Researcher: The starting design is a 68-residue minibinder against a flavin reductase like domain-containing protein from Mycobacteriales.

Target: MTYKQPLPENRRIDDAGVDLLHADDPVSRTVQGEAIADAYRSAFRNHPGGVAVITADAGAGPAGLTATSVVSLSVDPPLIGFSLSSQSSAAPTIAVADSVMIHLIDPDSLEVAQRFATSGIDRFADASQWHTLPTGEPIVHGVRRWMRAQVVERTTAGTATVIIAQVMEMPANLHEIDARGDDPGALVYHDRGWFVLTDNSRLESRSA

Starting binder: MKEVTKLLKQGKLEEAIKVAKKYLKKEQEKFKKEHPEVTDPGELRKHHLKILADMMKEFEKLEREARQ

How does it sit?

Modeller: Every structure and binding outcome here is computed rather than measured. On binder helix 2, E14 forms a salt bridge with target R154, I17 rests against target V96 and R154, and K21 pairs with target D98. Binder K21 and Q28 hydrogen-bond to the target backbone at V96 and G59, respectively.

On helix 3, H48, L49, L52, A53 and M56 together cover a largely nonpolar target patch comprising A60, P92, T93 and V96. Binder R45 lies against target P62, pairs with D122 and hydrogen-bonds to the backbone of F124.

Researcher: Is binding gained or reduced with T5->F, Q28->V and H48->L, one swap in each helix?

Modeller: Greatly reduced, in the prediction. T5 has no stable contact to lose, while valine cannot make Q28's hydrogen bond to target G59. The variant has no reliable placement, though, so the cause is unclear.

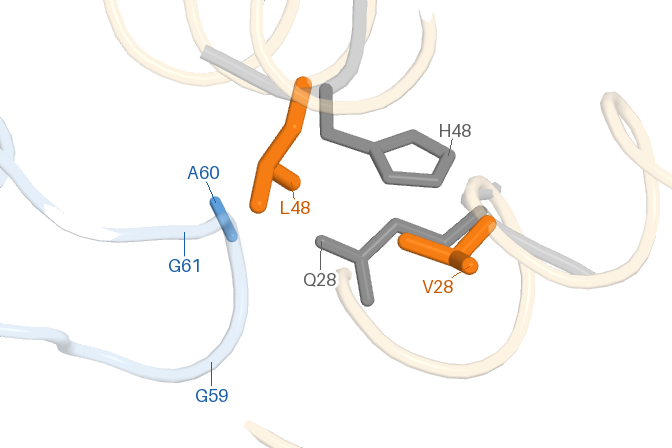
Q28->V and H48->L overlaid on the earlier pose near target G59 and A60, with old side chains gray, new ones orange and target residues blue. Here and below, any dashes link polar atoms that lie close in one sampled model; a bond that most other predictions lack is treated as absent in the text.

Researcher: Would I17->V in helix 2, with L49->F and R67->G in helix 3, tighten or loosen the grip?

Modeller: Loosen it sharply, with no dependable pose predicted. Valine shortens the side chain meeting target V96, phenylalanine adds bulk beside target A60, and glycine can fray a helix. Any could contribute.

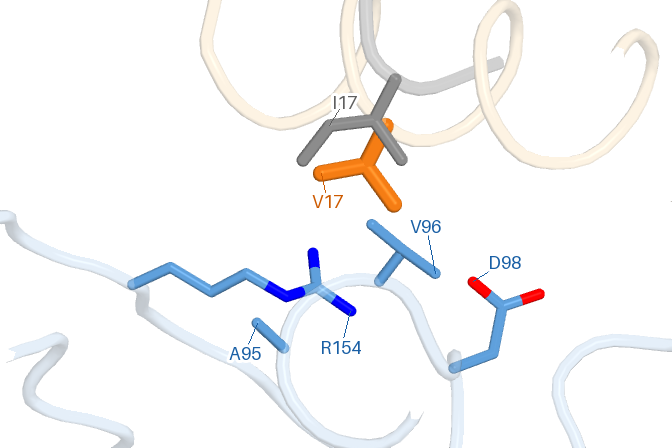
I17->V beside target V96 and R154.

Researcher: Characterise the binding outcome of E14->R in helix 2 and R45->K in helix 3.

Modeller: Severely impaired binding is predicted, and the pose is uncertain. R14 would put positive charge near target R154. Lysine keeps R45's charge but lacks the branched head that may help it engage target D122 and F124 together.

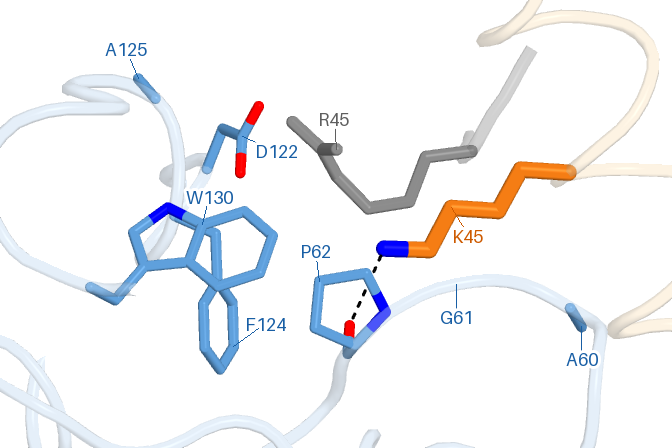
R45->K near target P62, D122 and F124.

Researcher: Were helix 3 to carry H48->V, L52->I and A53->Y, how would the binder fare?

Modeller: Far worse than the running best, by prediction. Valine and isoleucine branch near the backbone, which suits helices less well, and tyrosine may crowd target P92 where alanine fits. Without a trustworthy pose, these remain inferences.

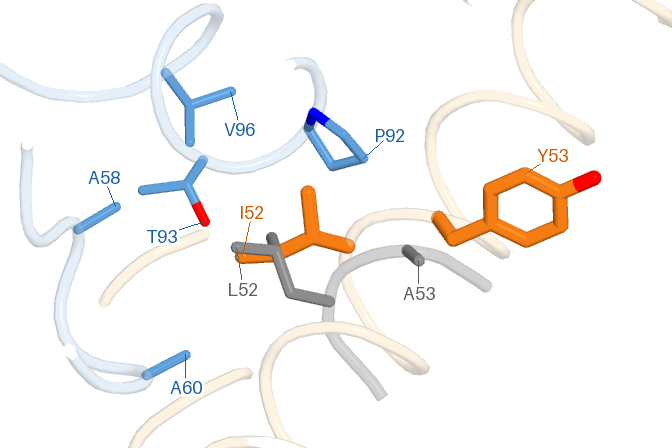
L52->I and A53->Y overlaid on the earlier pose near target A60, P92 and T93.

Researcher: Do E14->N and Y23->L in helix 2, with V38->I in a loop, improve complementarity?

Modeller: No, predicted binding is about unchanged. N14 only grazes target R154, and binder K21 loses its hydrogen bond to target V96. Positions 23 and 38 stay off the interface. The E14 salt bridge therefore looks dispensable, but the starting design remains the running best.

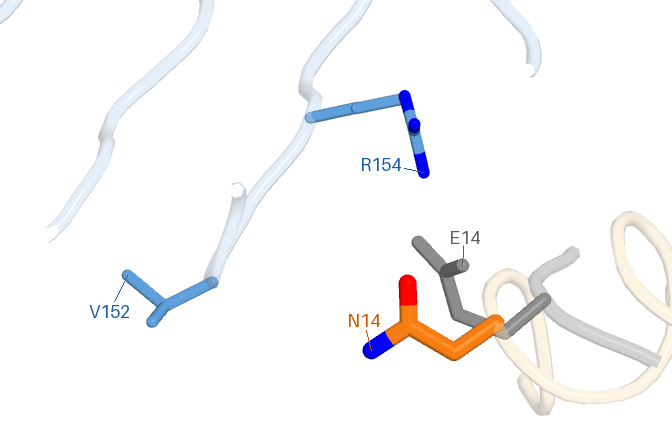
E14->N near target V152 and R154.

Researcher: Is binding gained or reduced with K21->E in helix 2, plus L52->A and A53->T in helix 3?

Modeller: Heavily reduced, as modelled, with no settled placement. Glutamate would face target D98 with a like charge, and alanine removes most of the side chain spanning target A60, P92 and T93. The effects cannot be separated.

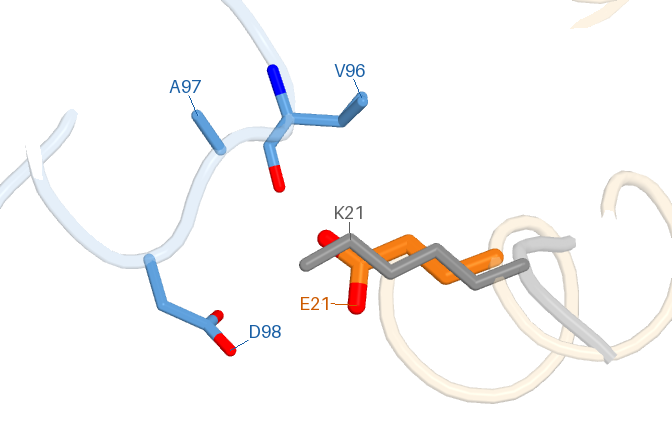
K21->E overlaid on the earlier pose near target V96 and D98.

Researcher: Would E14->Q and L52->F tighten or loosen the grip?

Modeller: The predicted grip loosens greatly, leaving the pose unresolved. Since a neutral amide is tolerated at 14 in an earlier round, suspicion falls on F52, whose rigid ring may not fit leucine's place against target P92 and T93.

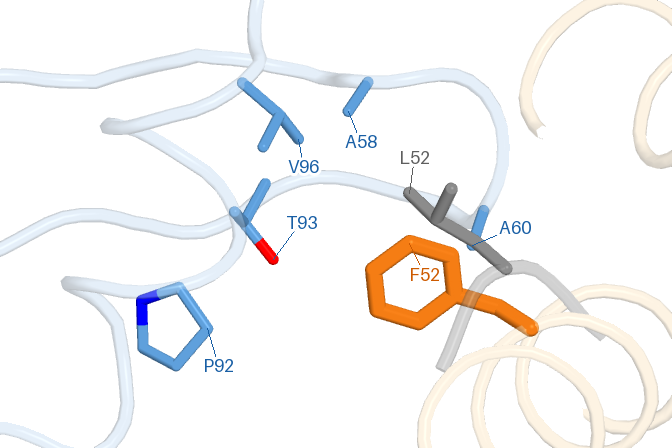
L52->F among target A60, P92 and T93.

Researcher: Characterise the outcome of R45->L and A53->E in helix 3.

Modeller: Predicted binding is badly impaired, with no convincing pose. Leucine can supply neither the salt bridge to target D122 nor the hydrogen bond to target F124. Glutamate may also be costly against the nonpolar ring of target P92.

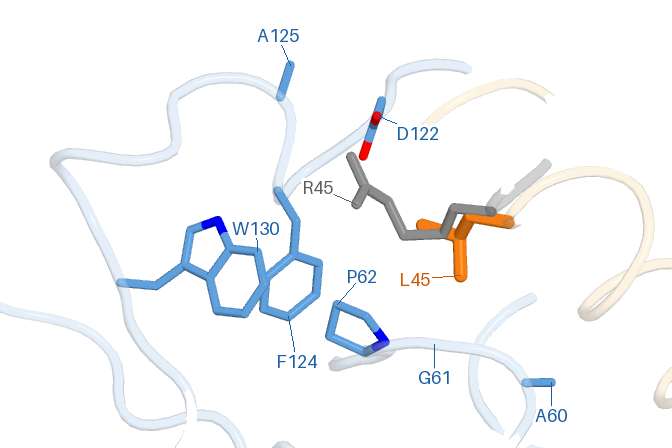
R45->L overlaid on the earlier pose near target P62, D122 and F124.

Researcher: How would a binder carrying L49->E and A53->E fare against the running best?

Modeller: It is expected to fare far worse. Nonpolar side chains touching target A60 and P92 both become acids. Burying charge or repulsion along helix 3 could be responsible, though the new contacts are uncertain.

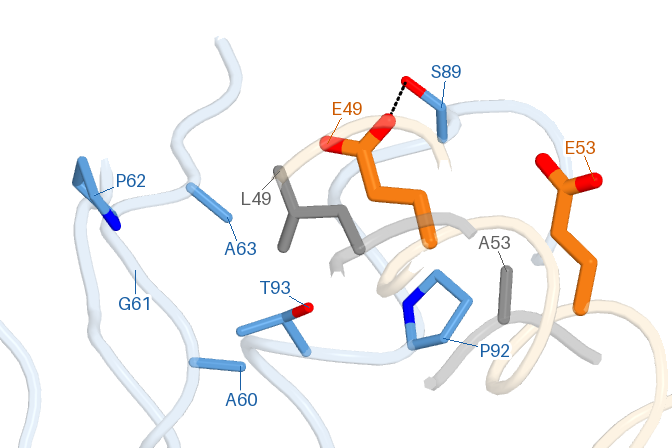
L49->E and A53->E near target A60 and P92.

Researcher: Do I17->V and R67->K improve the fit?

Modeller: No, computed binding worsens markedly, and no firm pose emerges. Binder R67 only brushes target T156, and lysine keeps its charge. Both rounds containing V17 do poorly, suggesting that isoleucine's reach toward target V96 and R154 matters, although neither isolates it.

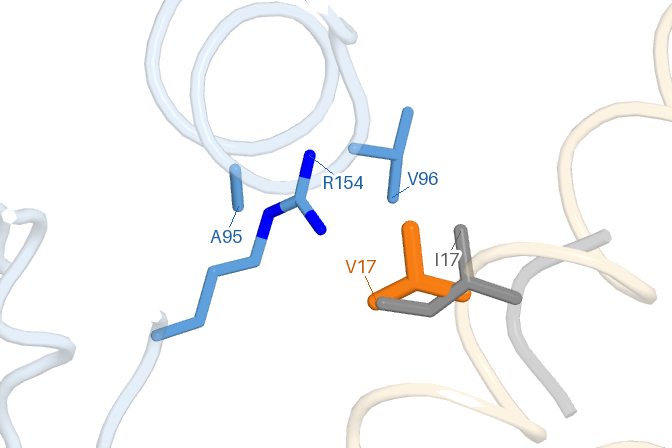
I17->V near target A95, V96 and R154.

Researcher: Is binding gained or reduced with L24->A in helix 2, plus E60->D and E63->Y in helix 3?

Modeller: Much reduced, in the prediction, with the placement unclear. The original contacts are light: L24 skims target A58 and A60, E60 target S86, and E63 target T156. They don't explain so large a loss.

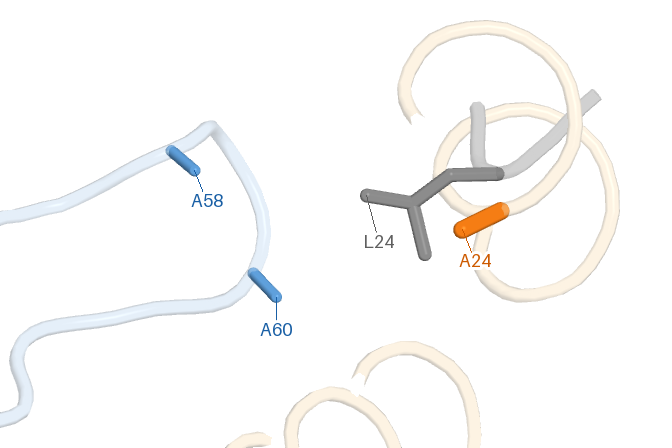
L24->A overlaid on the earlier pose near target A58 and A60.

Researcher: Would Q28->H and E60->N tighten or loosen the hold?

Modeller: Loosen it greatly, as modelled. Histidine changes the geometry of the group bonding to target G59, while asparagine near target S86 favors a helix less than glutamate does. No reliable pose distinguishes these possibilities.

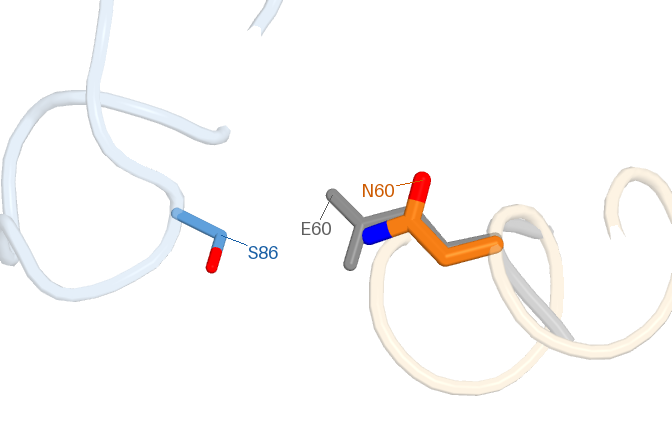
E60->N overlaid on the earlier pose near target S86.

Researcher: Characterise the outcome of G42->R and L49->Q in helix 3.

Modeller: Improved binding is predicted, and both swaps enter the running best. Where glycine hardly reaches target D122, R42 forms a salt bridge with it and leans on target A125. Q49 keeps leucine's contact with target A60 and adds hydrogen bonds to the target backbone at G61 and P62. Either swap may help by satisfying polar groups on these loops, despite binder K21 now lying near the like charge of target R154.

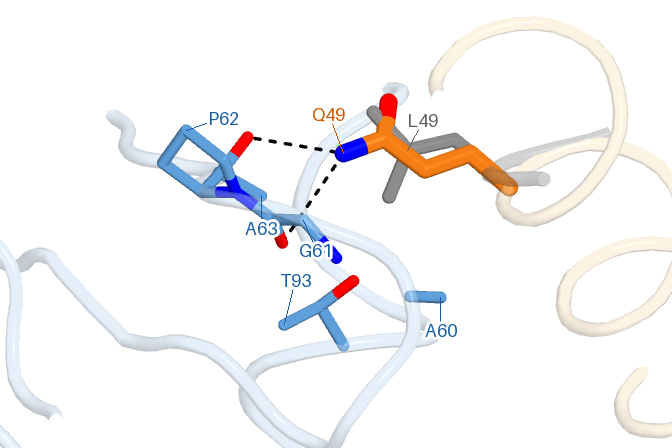
L49->Q beside target A60, G61 and P62.

Researcher: Were that design to carry E14->K and A20->F in helix 2, how would it fare?

Modeller: Better, by prediction, so both are carried forward. K14 gives up the salt bridge to target R154, while F20 reaches target V96, where alanine has no lasting contact. Binder K21 is no longer close to target R154, and binder E63 loses a hydrogen bond to target T156. Added nonpolar packing and less repulsion plausibly outweigh the losses.

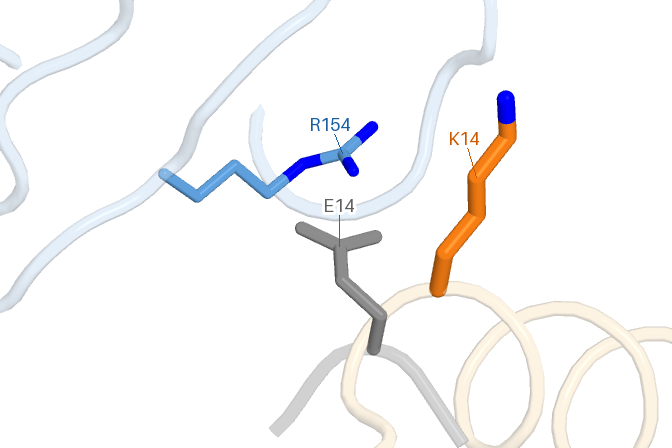
E14->K near target R154.

Researcher: Do V4->I, Q28->V and E60->R, one per helix, improve complementarity?

Modeller: Yes, modelled binding improves, and all three join the running best. Positions 4 and 60 have no persistent contact before or after, and V28 trades the hydrogen bond to target G59 for a glancing touch. Binder R45 regains its bond to target F124, while binder K21 loses its bond to target V96. These contacts don't clearly explain the gain, but V28, also present in the first round, is evidently tolerated here.

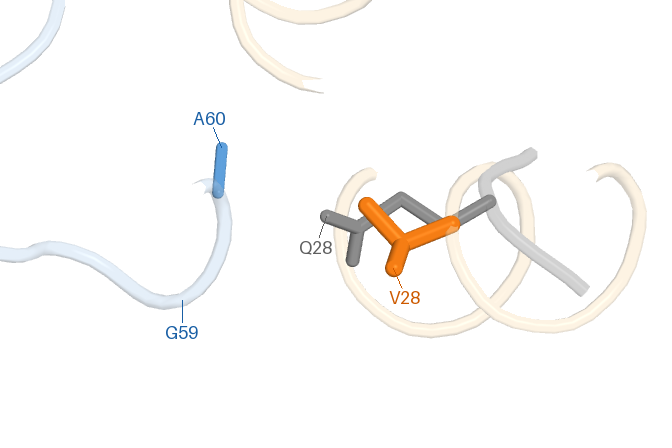
Q28->V beside target G59 and A60.

Researcher: Is binding gained or reduced with Q10->A in helix 1, plus H47->N and H48->L in helix 3?

Modeller: Neither; the prediction is about level, and the swaps are not kept. Positions 10 and 47 remain outside the interface. Leucine rests on target A60 as histidine does, so that contact seems not to require a ring.

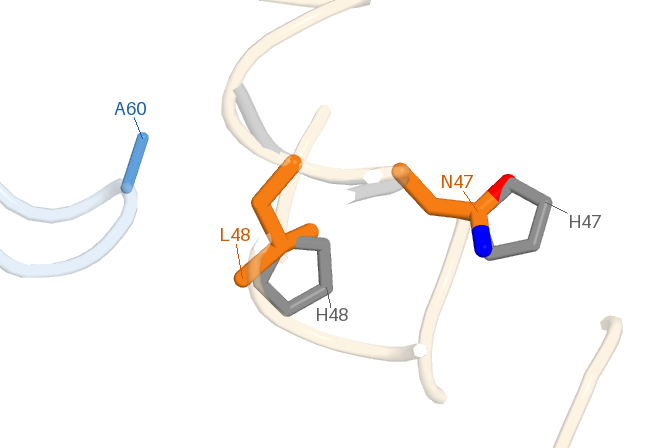
H48->L and H47->N with target A60.

Researcher: Would H48->M and Q49->F tighten or loosen the grip?

Modeller: Loosen it, by prediction, so the running best stands. M48 still meets target A60. F49 lies against target G61, P62 and A63, but forfeits glutamine's hydrogen bonds, which in the running best reach target T93 and the backbone from A60 to P62. Nonpolar contact appears a poor substitute for that network.

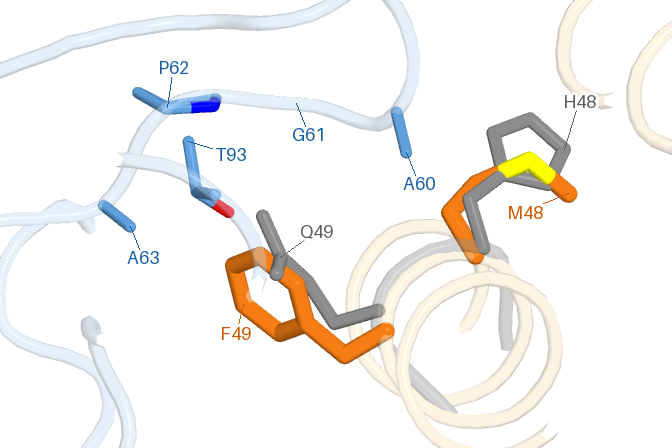
Q49->F and H48->M near target A60, G61, P62 and T93.

Researcher: Characterise the outcome of L13->E in helix 2, with R42->F and H48->E in helix 3.

Modeller: Strongly impaired binding is predicted. F42 touches target D122 but cannot pair with its charge, E48 sets an acid against nonpolar target A60, and E13 loses leucine's faint contact with target R154. Binder I17 also leaves target R154, and Q49 loses its bond to target P62. The damage may be shared.

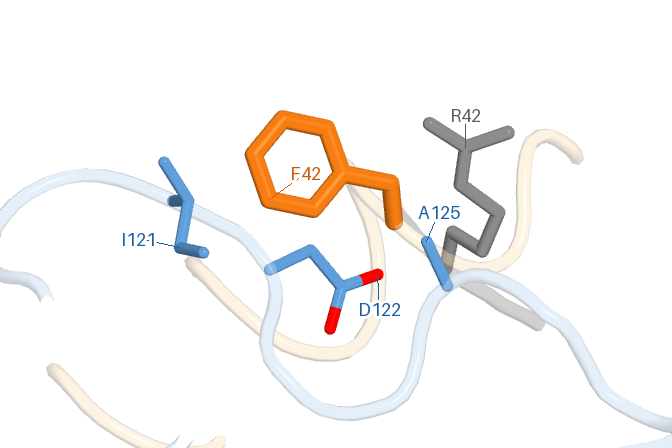
R42->F near target D122 and A125.

Researcher: Which design is best overall?

Modeller: The one carrying V4->I, E14->K, A20->F, Q28->V, G42->R, L49->Q and E60->R. It is predicted to bind far better than the start, with a confidently placed interface. In this model, binder K14 hydrogen-bonds to the backbone of target V152, and binder E63 to target T156.

Its sequence: MKEITKLLKQGKLKEAIKVFKKYLKKEVEKFKKEHPEVTDPRELRKHHQKILADMMKEFRKLEREARQ

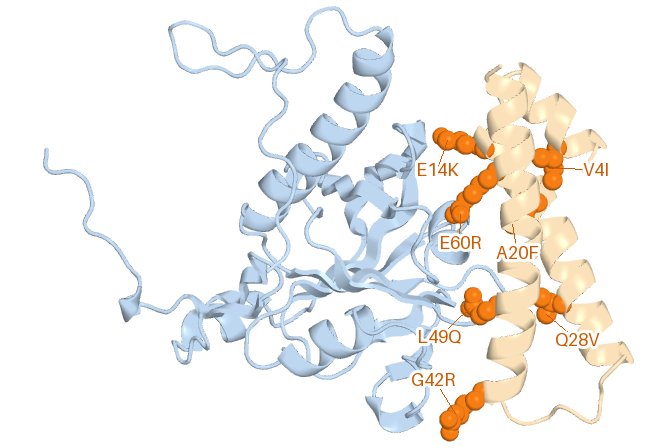
The whole final complex, with the target pale blue, the binder pale orange and side chains changed from the start as orange spheres.

Researcher: What does this target want from a binder?

Modeller: The predictions favor a nonpolar centre with well-matched polar edges. Binder I17 and F20 cover target V96, while L24, H48, L52 and M56 cover the target patch around A60 and P92. Around them, the favored side chains are lysine at 21 for target D98, arginines at 42 and 45 for target D122, and glutamine at 49 to hydrogen-bond with the target's loop backbone. Position 14 need not be acidic, and 48 accepts leucine.

The predictions disfavor acids at binder positions 21, 48, 49 and 53, shortening I17, reshaping L52, replacing either arginine, and phenylalanine at 49. Since every round combines swaps, each of these preferences is an inference.